The target was acylphosphatase from Betaproteobacteria: MPDAPSSGAPLARHLRISGKVQGVGYRIAFEQQARTLGLAGWVRNRLDGSVEALVAGEPKAIEAIIIWSHHGPAAAQVEDVAIIDAGDTALEPGKFERLRTA

The starting binder was a nanobody (VHH), numbered sequentially along its chain: ELQLVESGGGLVQAGGSLTVSCAASGFTLSDYAMGWSRQAPGKERELVAGIFTDGSTLYADTVKGRFTISRDNAKNTLYLQMNSLKPEDTAMYYCARYRTRPGGGGDGGAYWGQGTQVTVSG

The two are predicted to dock like this:
């Protein structure tokens, strides 16, 4: 339990979501979840068919969106969620965007 | 070796209550975020309830106030108490273990049990 930043400290996590996750409304649903949870960051489609996201905010909010990301919207079939610590990434607080496909 | 085995499903009348259980083996249940999801015929799986490693919980809006997720760490077992059941709660209920910490790229999906059927009639 001591390997994460302390309670109340903002975290940043980079996510790569694989499976049947494009063309099913995943980015829009992810953005809605992130805004509801008060997270900053972005989400985008990748050319390899995956969805990529960066999220920053309160530790419990990040954990909640990661749990949600394993499910996604009703039409999604998520096979993998790869998670990387991104704690040194500068993000504008309270801002969440959908970015263009890269 | 790693297993999640759900049980306790069955037929129940609308307005009734039921508890489903998930016995975990091969890992310590309290070390992971855990949850219940459900899949109704012809629909996709949806998250119903989750419990974090610190014991705090979350619920889908459709079950909030009616369902309670809990765990018994001594028995390594997760529970879902379902009250005020409705026909739309009819589904196969799955226990899940989630990866929520960094690591595991390429092999890090949720781990699922085989499910237990809950059928609400009336």
């Amino acid at each position: 339990m001591p390997d994460a930043p302390s309670s109340g400290a903002p975290l940043a996590r980079h996510l790569r979501i694989s499976g049947k996750v494009q063309g099913v409304g995943y980015r829009i649903a992810f953005e809605q979840q992130a805004r509801t949870l008060g997270l900053a960051g972005w989400v985008r489609n990748r050319l390899d068919g995956s969805v990529e996201a960066l999220v920053a905010g309160e530790p419990k909010a990040i954990e909640a969106i990661i749990i949600w990301s394993h499910h996604g919207p009703a039409a999604a079939q998520v096979e993998d969620v790869a998670i990387i610590d991104a704690g040194d990434t500068a993000l504008e607080p309270g801002k969440f965007e959908r970015l263009r496909t890269a | 070796e790693l297993q999640l085995v759900e049980s306790g499903g069955g037929l129940v009348q609308a307005g009734g209550s039921l508890t489903v259980s998930c016995a975990a083996s091969g890992f310590t249940l309290s070390d992971y975020a855990m949850g219940w999801s459900r899949q109704a015929p012809g629909k996709e799986r949806e998250l119903v309830a989750g419990i974090f490693t610190d014991g705090s919980t979350l619920y889908a809006d459709t079950v909030k106030g009616r369902f309670t997720i809990s765990r018994d760490n001594a028995k390594n077992t997760l529970y879902l108490q379902m009250n005020s059941l409705k026909p739309e709660d009819t589904a196969m209920y799955y226990c899940a273990r989630y990866r929520t910490r960094p690591g595991g790229g390429g092999d890090g999906g949720a781990y699922w049990g085989q499910g237990t059927q809950v059928t609400v009639s009336g």

All complexes were modeled, and the binding outcomes were predicted from them rather than measured.

S56W, in the binder's CDR2, was expected to reduce affinity relative to the starting design. The serine had hydrogen-bonded to target K60, whereas the tryptophan variant could not be placed reliably on the target, leaving its contacts unknown. The starting design remained the template, the best design so far, on which the next variant was built.

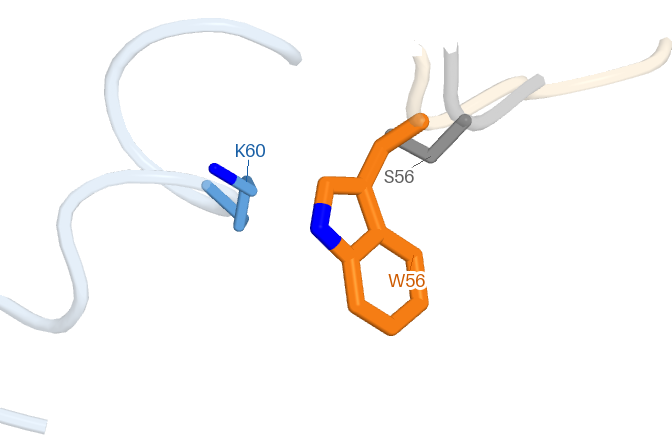
S56W beside target K60, with the old side chain in gray, the new one in orange and the target in blue. Only one of the repeated predictions is pictured each time, with dashes for its possible hydrogen bonds; some don't hold up in repeat predictions, and the text doesn't count them.

D54W/L58F/G109Y came out ahead in the prediction and became the template. In CDR2, W54 traded a salt bridge with target K60 for packing against K60 and E63, while F58 reached target I67, where leucine had only grazed A64. In CDR3, Y109 gave up a backbone hydrogen bond to target D80 and merely brushed H70 and H71. Binder T53 also gained hydrogen bonds to target E63. Better coverage of the target helix may have helped, but no mutation could be credited alone.

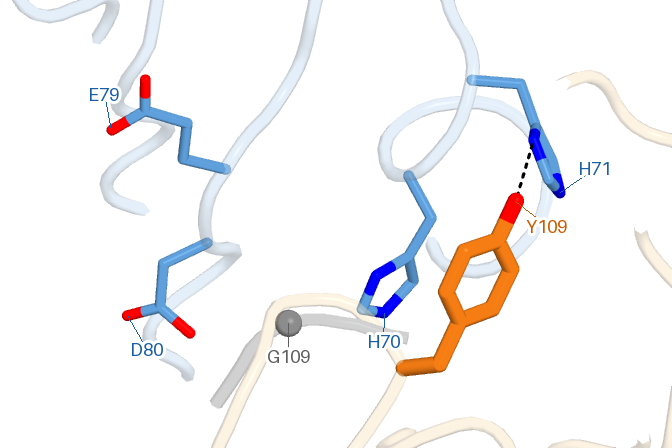
G109Y with target H70, H71, E79 and D80.

F52L/Y109G brought a predicted gain, and both mutations were carried forward. L52 kept the phenylalanine's contacts with target E63 and A64 but exchanged I67 for K60. The restored G109 made little contact itself. Elsewhere, binder L47 regained target I67, and the backbone of binder G106 bonded to target D80. Glycine may have let CDR3 settle against the target strand, although its effect was not separated from the leucine's.

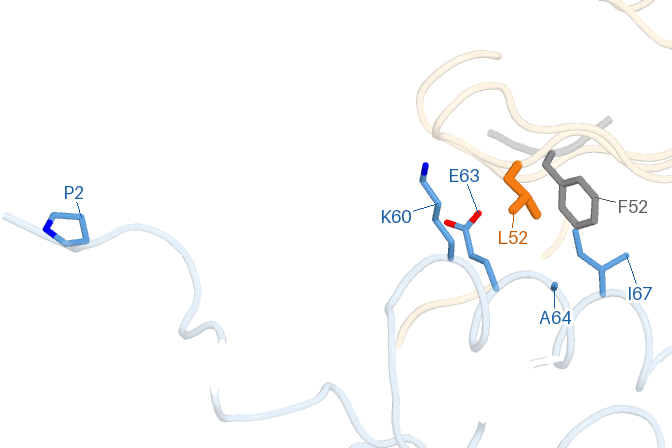
F52L with target P2, K60, E63, A64 and I67.

R101Q/G108N/A110N ranked far lower than the template. Binder position 101 stayed peripheral with either side chain. G108 had made backbone hydrogen bonds to target D80 and V81, whereas N108 held no lasting contact. N110 gained a hydrogen bond to target H70, apparently too little to offset the loosened hold on the strand.

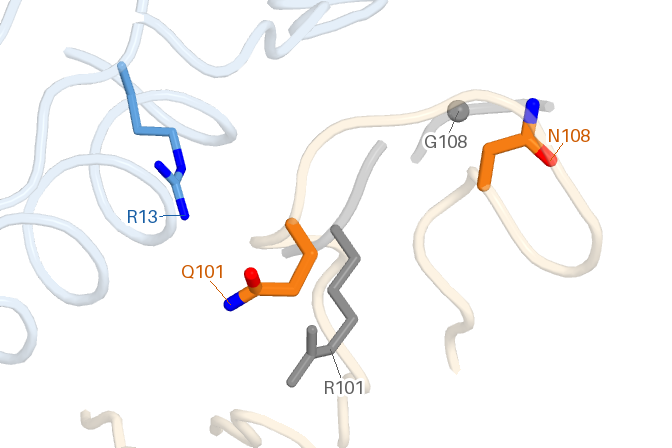
G108N and R101Q with target R13, the old binder superimposed on the new pose.

For L52H/S56F/Y98W, the predicted loss was large. In the template, L52 had rested against the target helix, S56 had skimmed target K60, and Y98 had packed against target I67 and H70 while hydrogen-bonding to H71. Bulkier rings may have crowded this surface, but the variant gave no trustworthy pose in which to check.

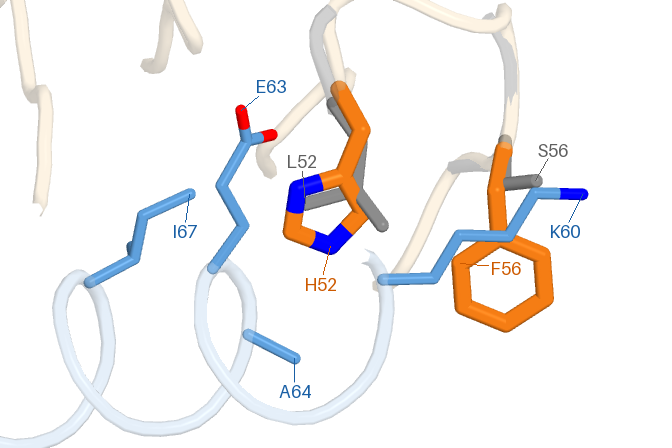
L52H and S56F with target K60, E63, A64 and I67, the variant superimposed on the earlier design's pose.

T53S/Y98S came out far behind in the prediction. Binder T53 had packed against and hydrogen-bonded to target E63, and serine retained its hydroxyl group. Serine at binder position 98, however, had neither the ring nor the reach of tyrosine. That was a plausible cause, though the mutations came together and the variant's placement was too uncertain to interpret.

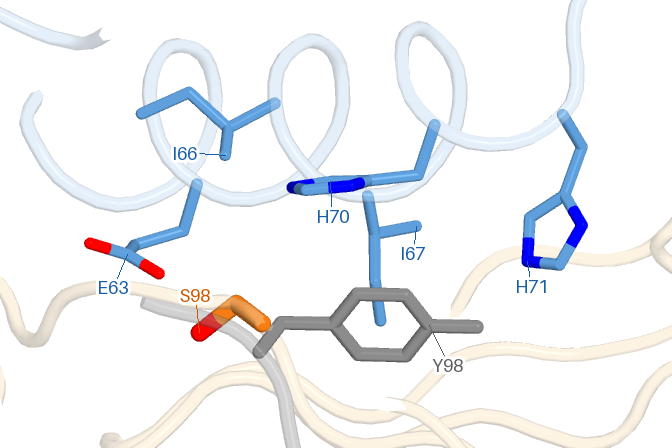
Y98S with target E63, I66, I67, H70 and H71.

G105K was expected to reduce affinity. This CDR3 glycine had lightly touched target D80 and A82, and the lysine found no stable partner, despite a charge complementary to D80. Backbone hydrogen bonds from binder G103 to target I83 and from binder G106 to target D80 disappeared, suggesting that the glycine mattered through the shape of the loop.

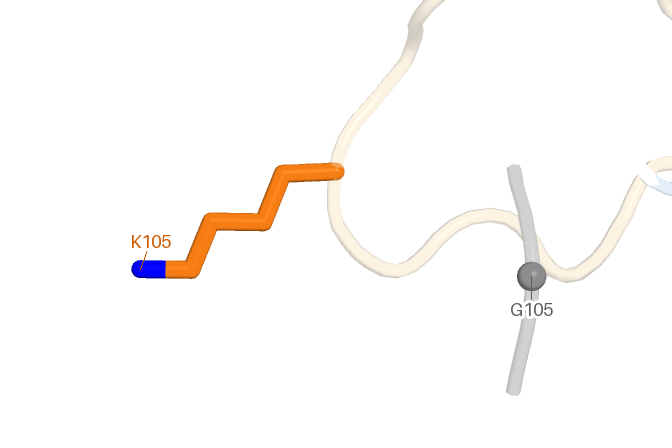
G105K, the old binder superimposed on the new pose, with no target residue near enough to draw.

F58V left the ranking about level, and the template kept its phenylalanine. The ring had lain against target I67, whereas the shorter valine only grazed target A64. This particular contact seemed dispensable, perhaps because binder A33, L47 and Y98 also covered that isoleucine.

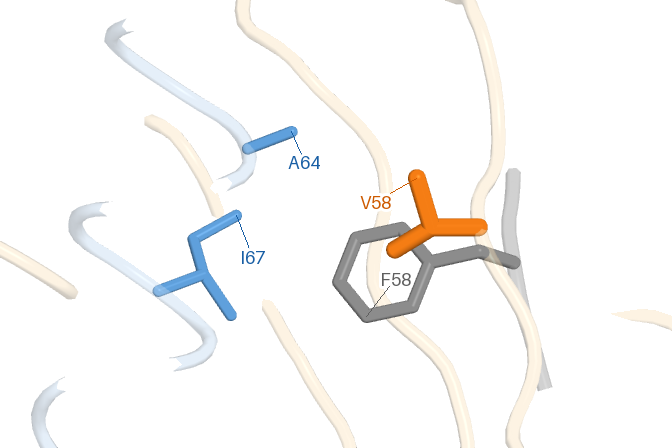
F58V with target A64 and I67.

W54D/G105D/A110G produced a predicted loss. W54 had packed against target P59, K60 and E63, while D54 scarcely reached K60. Neither D105 nor G110 kept a steady contact, and binder G106 and G108 lost backbone hydrogen bonds to target D80. An added negative charge near D80 may have been unfavorable, but this variant alone could not apportion the loss.

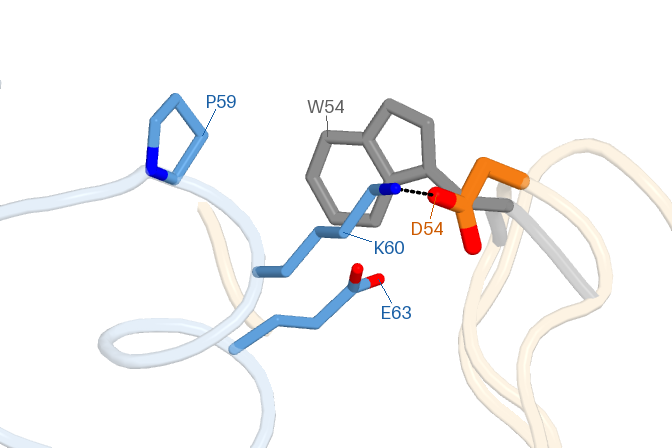
W54D with target P59, K60 and E63.

With G108Y, the design ranked lower. The glycine's backbone hydrogen bonds to target D80 and V81 gave way to a glancing contact with D80. Binder G109 picked up a bond to that aspartate, but binder G103 and G106 lost theirs to the strand. Together with the earlier asparagine variant, this suggested that close backbone pairing at position 108 depended on the small size or flexibility of glycine.

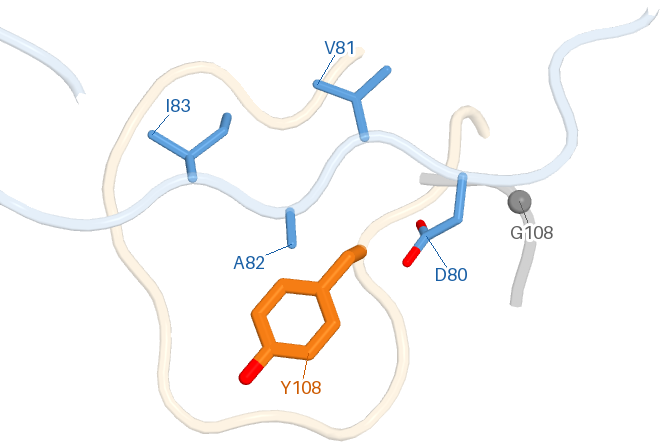
G108Y with target D80, V81, A82 and I83, the old binder superimposed on the new pose.

G109Y/A110H was expected to reduce affinity sharply. H110 packed against and hydrogen-bonded to target H70, which alanine had hardly touched, while Y109 made only faint contact with target D80. Binder G103 and G106 again lost their backbone bonds to the strand. Y109 had earlier been part of a predicted gain, a reminder that a mutation in a favorable combination need not be favorable itself.

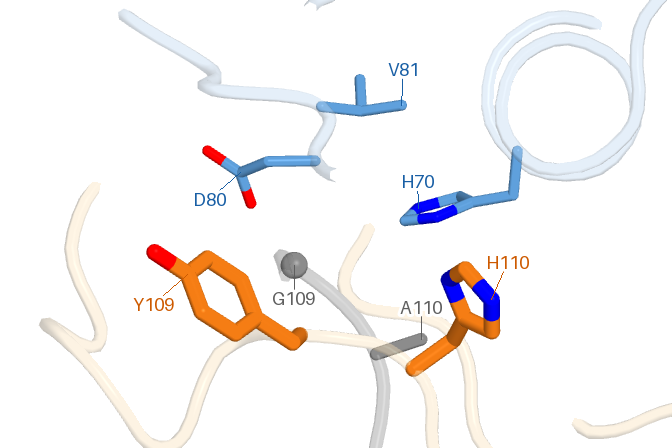
G109Y and A110H with target H70, D80 and V81.

P102L, in CDR3, came out behind in the prediction. Leucine kept the proline's packing against target R13, I84 and D85 and added I83. In the binder's framework, however, E44 lost target Q77 and L47 lost target I67. Proline restricts the backbone, so replacing it may have altered how the whole binder sat.

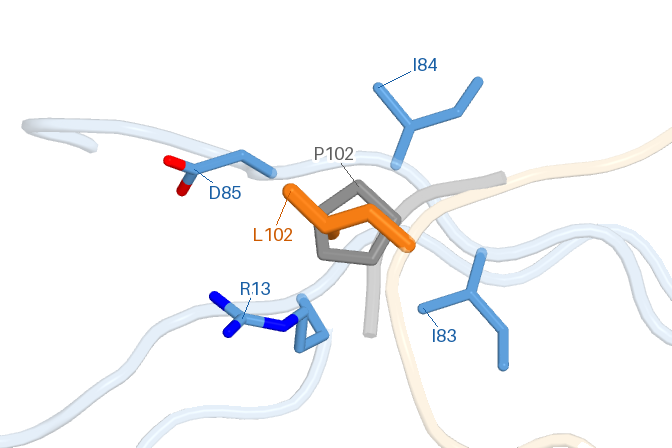
P102L with target R13, I83, I84 and D85.

W54D on its own was expected to enhance affinity, and this variant became the template. The tryptophan's packing against target P59, K60 and E63 was replaced by a marginal contact with K60, without the starting design's salt bridge. The contacts did not explain the gain, although aspartate might suit a position near lysine. The result suggested that the loss with W54D/G105D/A110G had come from its CDR3 mutations.

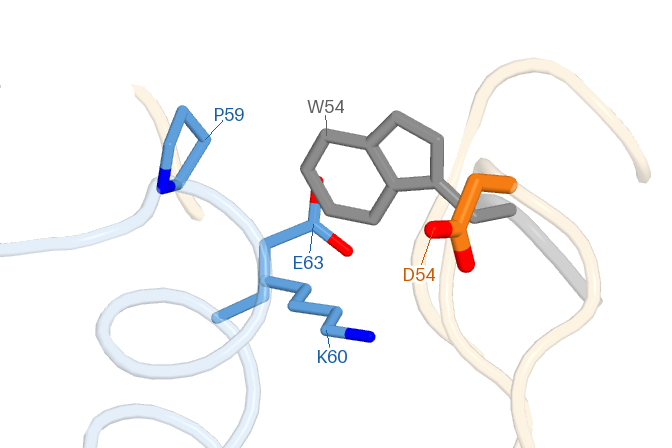
W54D beside target P59, K60 and E63.

T53V/F58M/A110V made no clear difference to the prediction and was not carried forward. V53 lost the threonine's side-chain hydrogen bond to target E63 but kept the backbone bond and packing. M58 covered target A64 and I67 as phenylalanine had. V110 packed against target H70, and the backbone of binder G108 gained a bond to target H70 while losing that to V81. These changes may have been minor or may have offset one another.

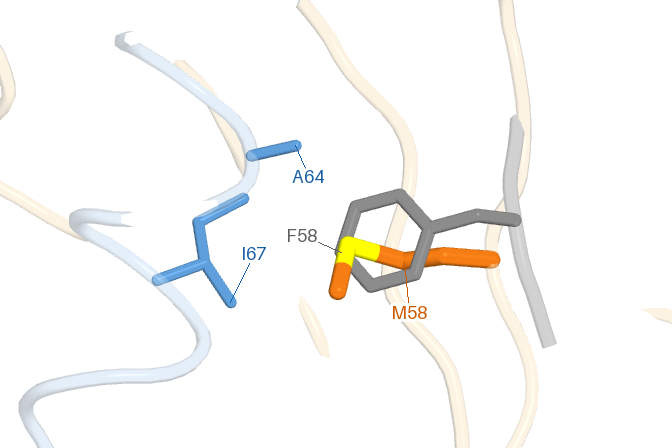
F58M with target A64 and I67.

T53S/G103L/A110P ranked far lower. S53 preserved the hydrogen bonds to target E63, though not the packing. L103 lost the glycine's backbone pairing with target I83, and P110 packed against target H70. Binder G106, D107 and G108 also lost bonds to the strand, so leucine and proline may have restricted the loop to a less suitable shape.

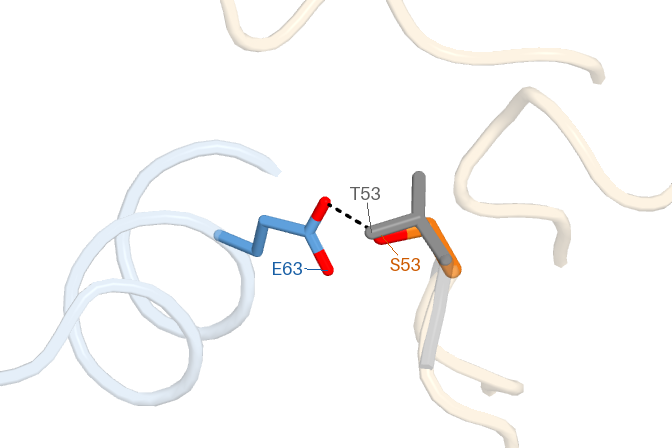
T53S with target E63.

A large predicted loss followed T100H/G105N/A110V. H100 packed against target E63 and I66 as threonine had, V110 leaned on target H70, and N105 had no persistent contact. The backbones of binder G106 and D107 let go of target D80. As in the other variants that replaced G105, the neighboring backbone bonds suffered, though the mutations' individual shares were unknown.

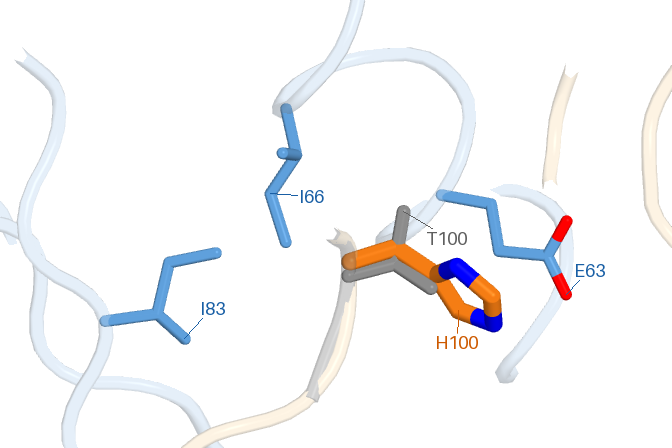
T100H with target E63, I66 and I83.

P102M/A110L fell far behind in the prediction. Methionine retained target I84 and D85 but lost the proline's packing against R13 and I83. L110 gained packing against target H70, while binder D107 lost its backbone bond to target D80. Added contact with H70 again appeared to be poor compensation for disturbing the loop.

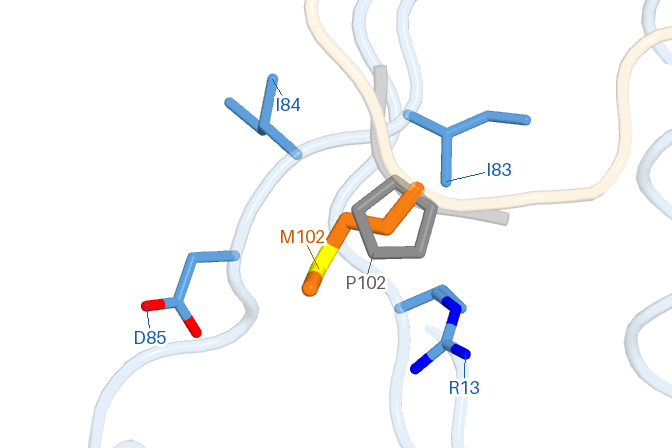
P102M with target R13, I83, I84 and D85.

T53Y/R99V/T100M was expected to reduce affinity greatly. Y53 left target E63 for A4, and V99 kept only a trace of the arginine's contact with target I83. M100 still lay against the helix and made backbone hydrogen bonds to target D3 and R13. CDR1 gained contacts near the target's N-terminus while binder G106 and D107 released target D80, suggesting a shift to a less favorable pose.

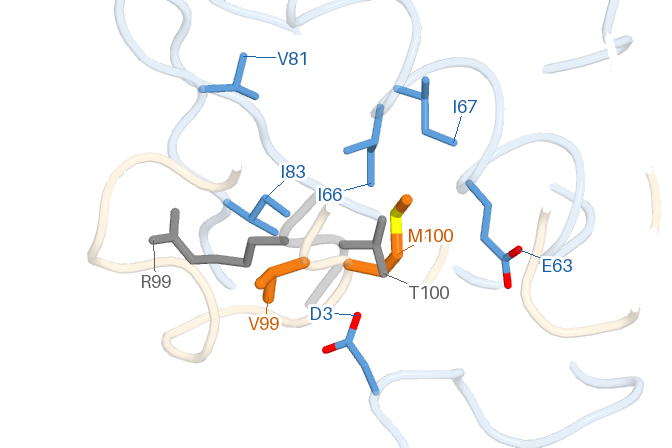
T100M and R99V with target D3, E63, I66, I67, V81 and I83.

A110G alone ranked far lower. Alanine had only brushed target H70, and glycine made no steady contact. Yet removing this methyl group also cost the backbone bonds from binder G103 to target I83 and from binder G106 and D107 to target D80. Alanine may therefore have helped to organize the loop, with glycine allowing too much freedom.

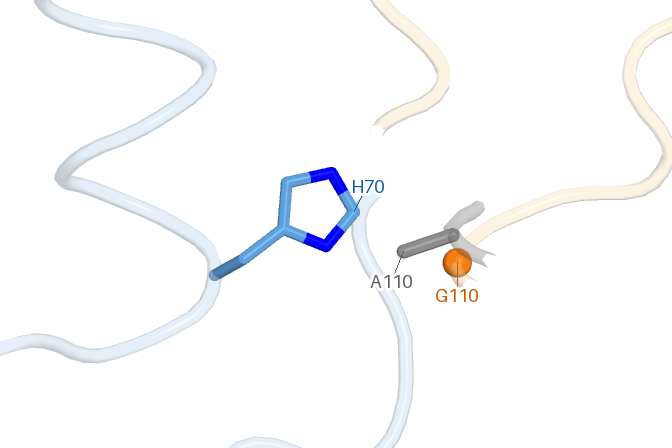
A110G with target H70.

The best design overall carried F52L/L58F, since positions 54 and 109 had returned to their starting residues. It ranked far higher than the start, and its interface was predicted with moderate confidence.

Its sequence was: ELQLVESGGGLVQAGGSLTVSCAASGFTLSDYAMGWSRQAPGKERELVAGILTDGSTFYADTVKGRFTISRDNAKNTLYLQMNSLKPEDTAMYYCARYRTRPGGGGDGGAYWGQGTQVTVSG

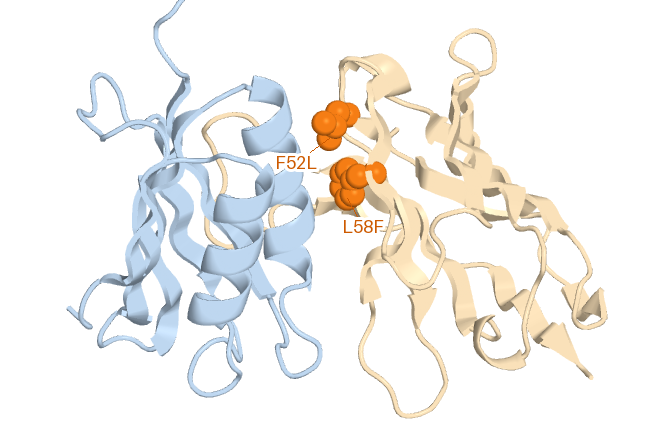
The whole final complex, with the target in pale blue, the binder in pale orange and side chains that differ from the start as orange spheres.

The predictions favored a binder that covered the target helix with side chains and met the target strand with its backbone. On the helix, target I67 was covered by the nonpolar or aromatic binder residues A33, L47, F58 and Y98. Target H71 took hydrogen bonds from binder S37 and Y98 and packing from binder L47 and W112, while the modestly sized binder residues L52, T53 and T100 surrounded target E63. Binder position 58 tolerated other hydrophobic side chains, and position 54 favored aspartate over tryptophan.

Along the strand, the predictions favored proline at binder position 102, glycines at 103, 105 and 108, and alanine at 110, where valine was tolerated in one combination. In this loop, binder G103, G106, D107 and G108 supplied backbone hydrogen bonds to target D80, V81 and I83. The models argued against large aromatics at binder position 56 and against replacing Y98, although the latter was tested only in combinations. Above all, they disfavored CDR3 mutations that sacrificed the backbone's hold on the strand, even when new side-chain contacts appeared.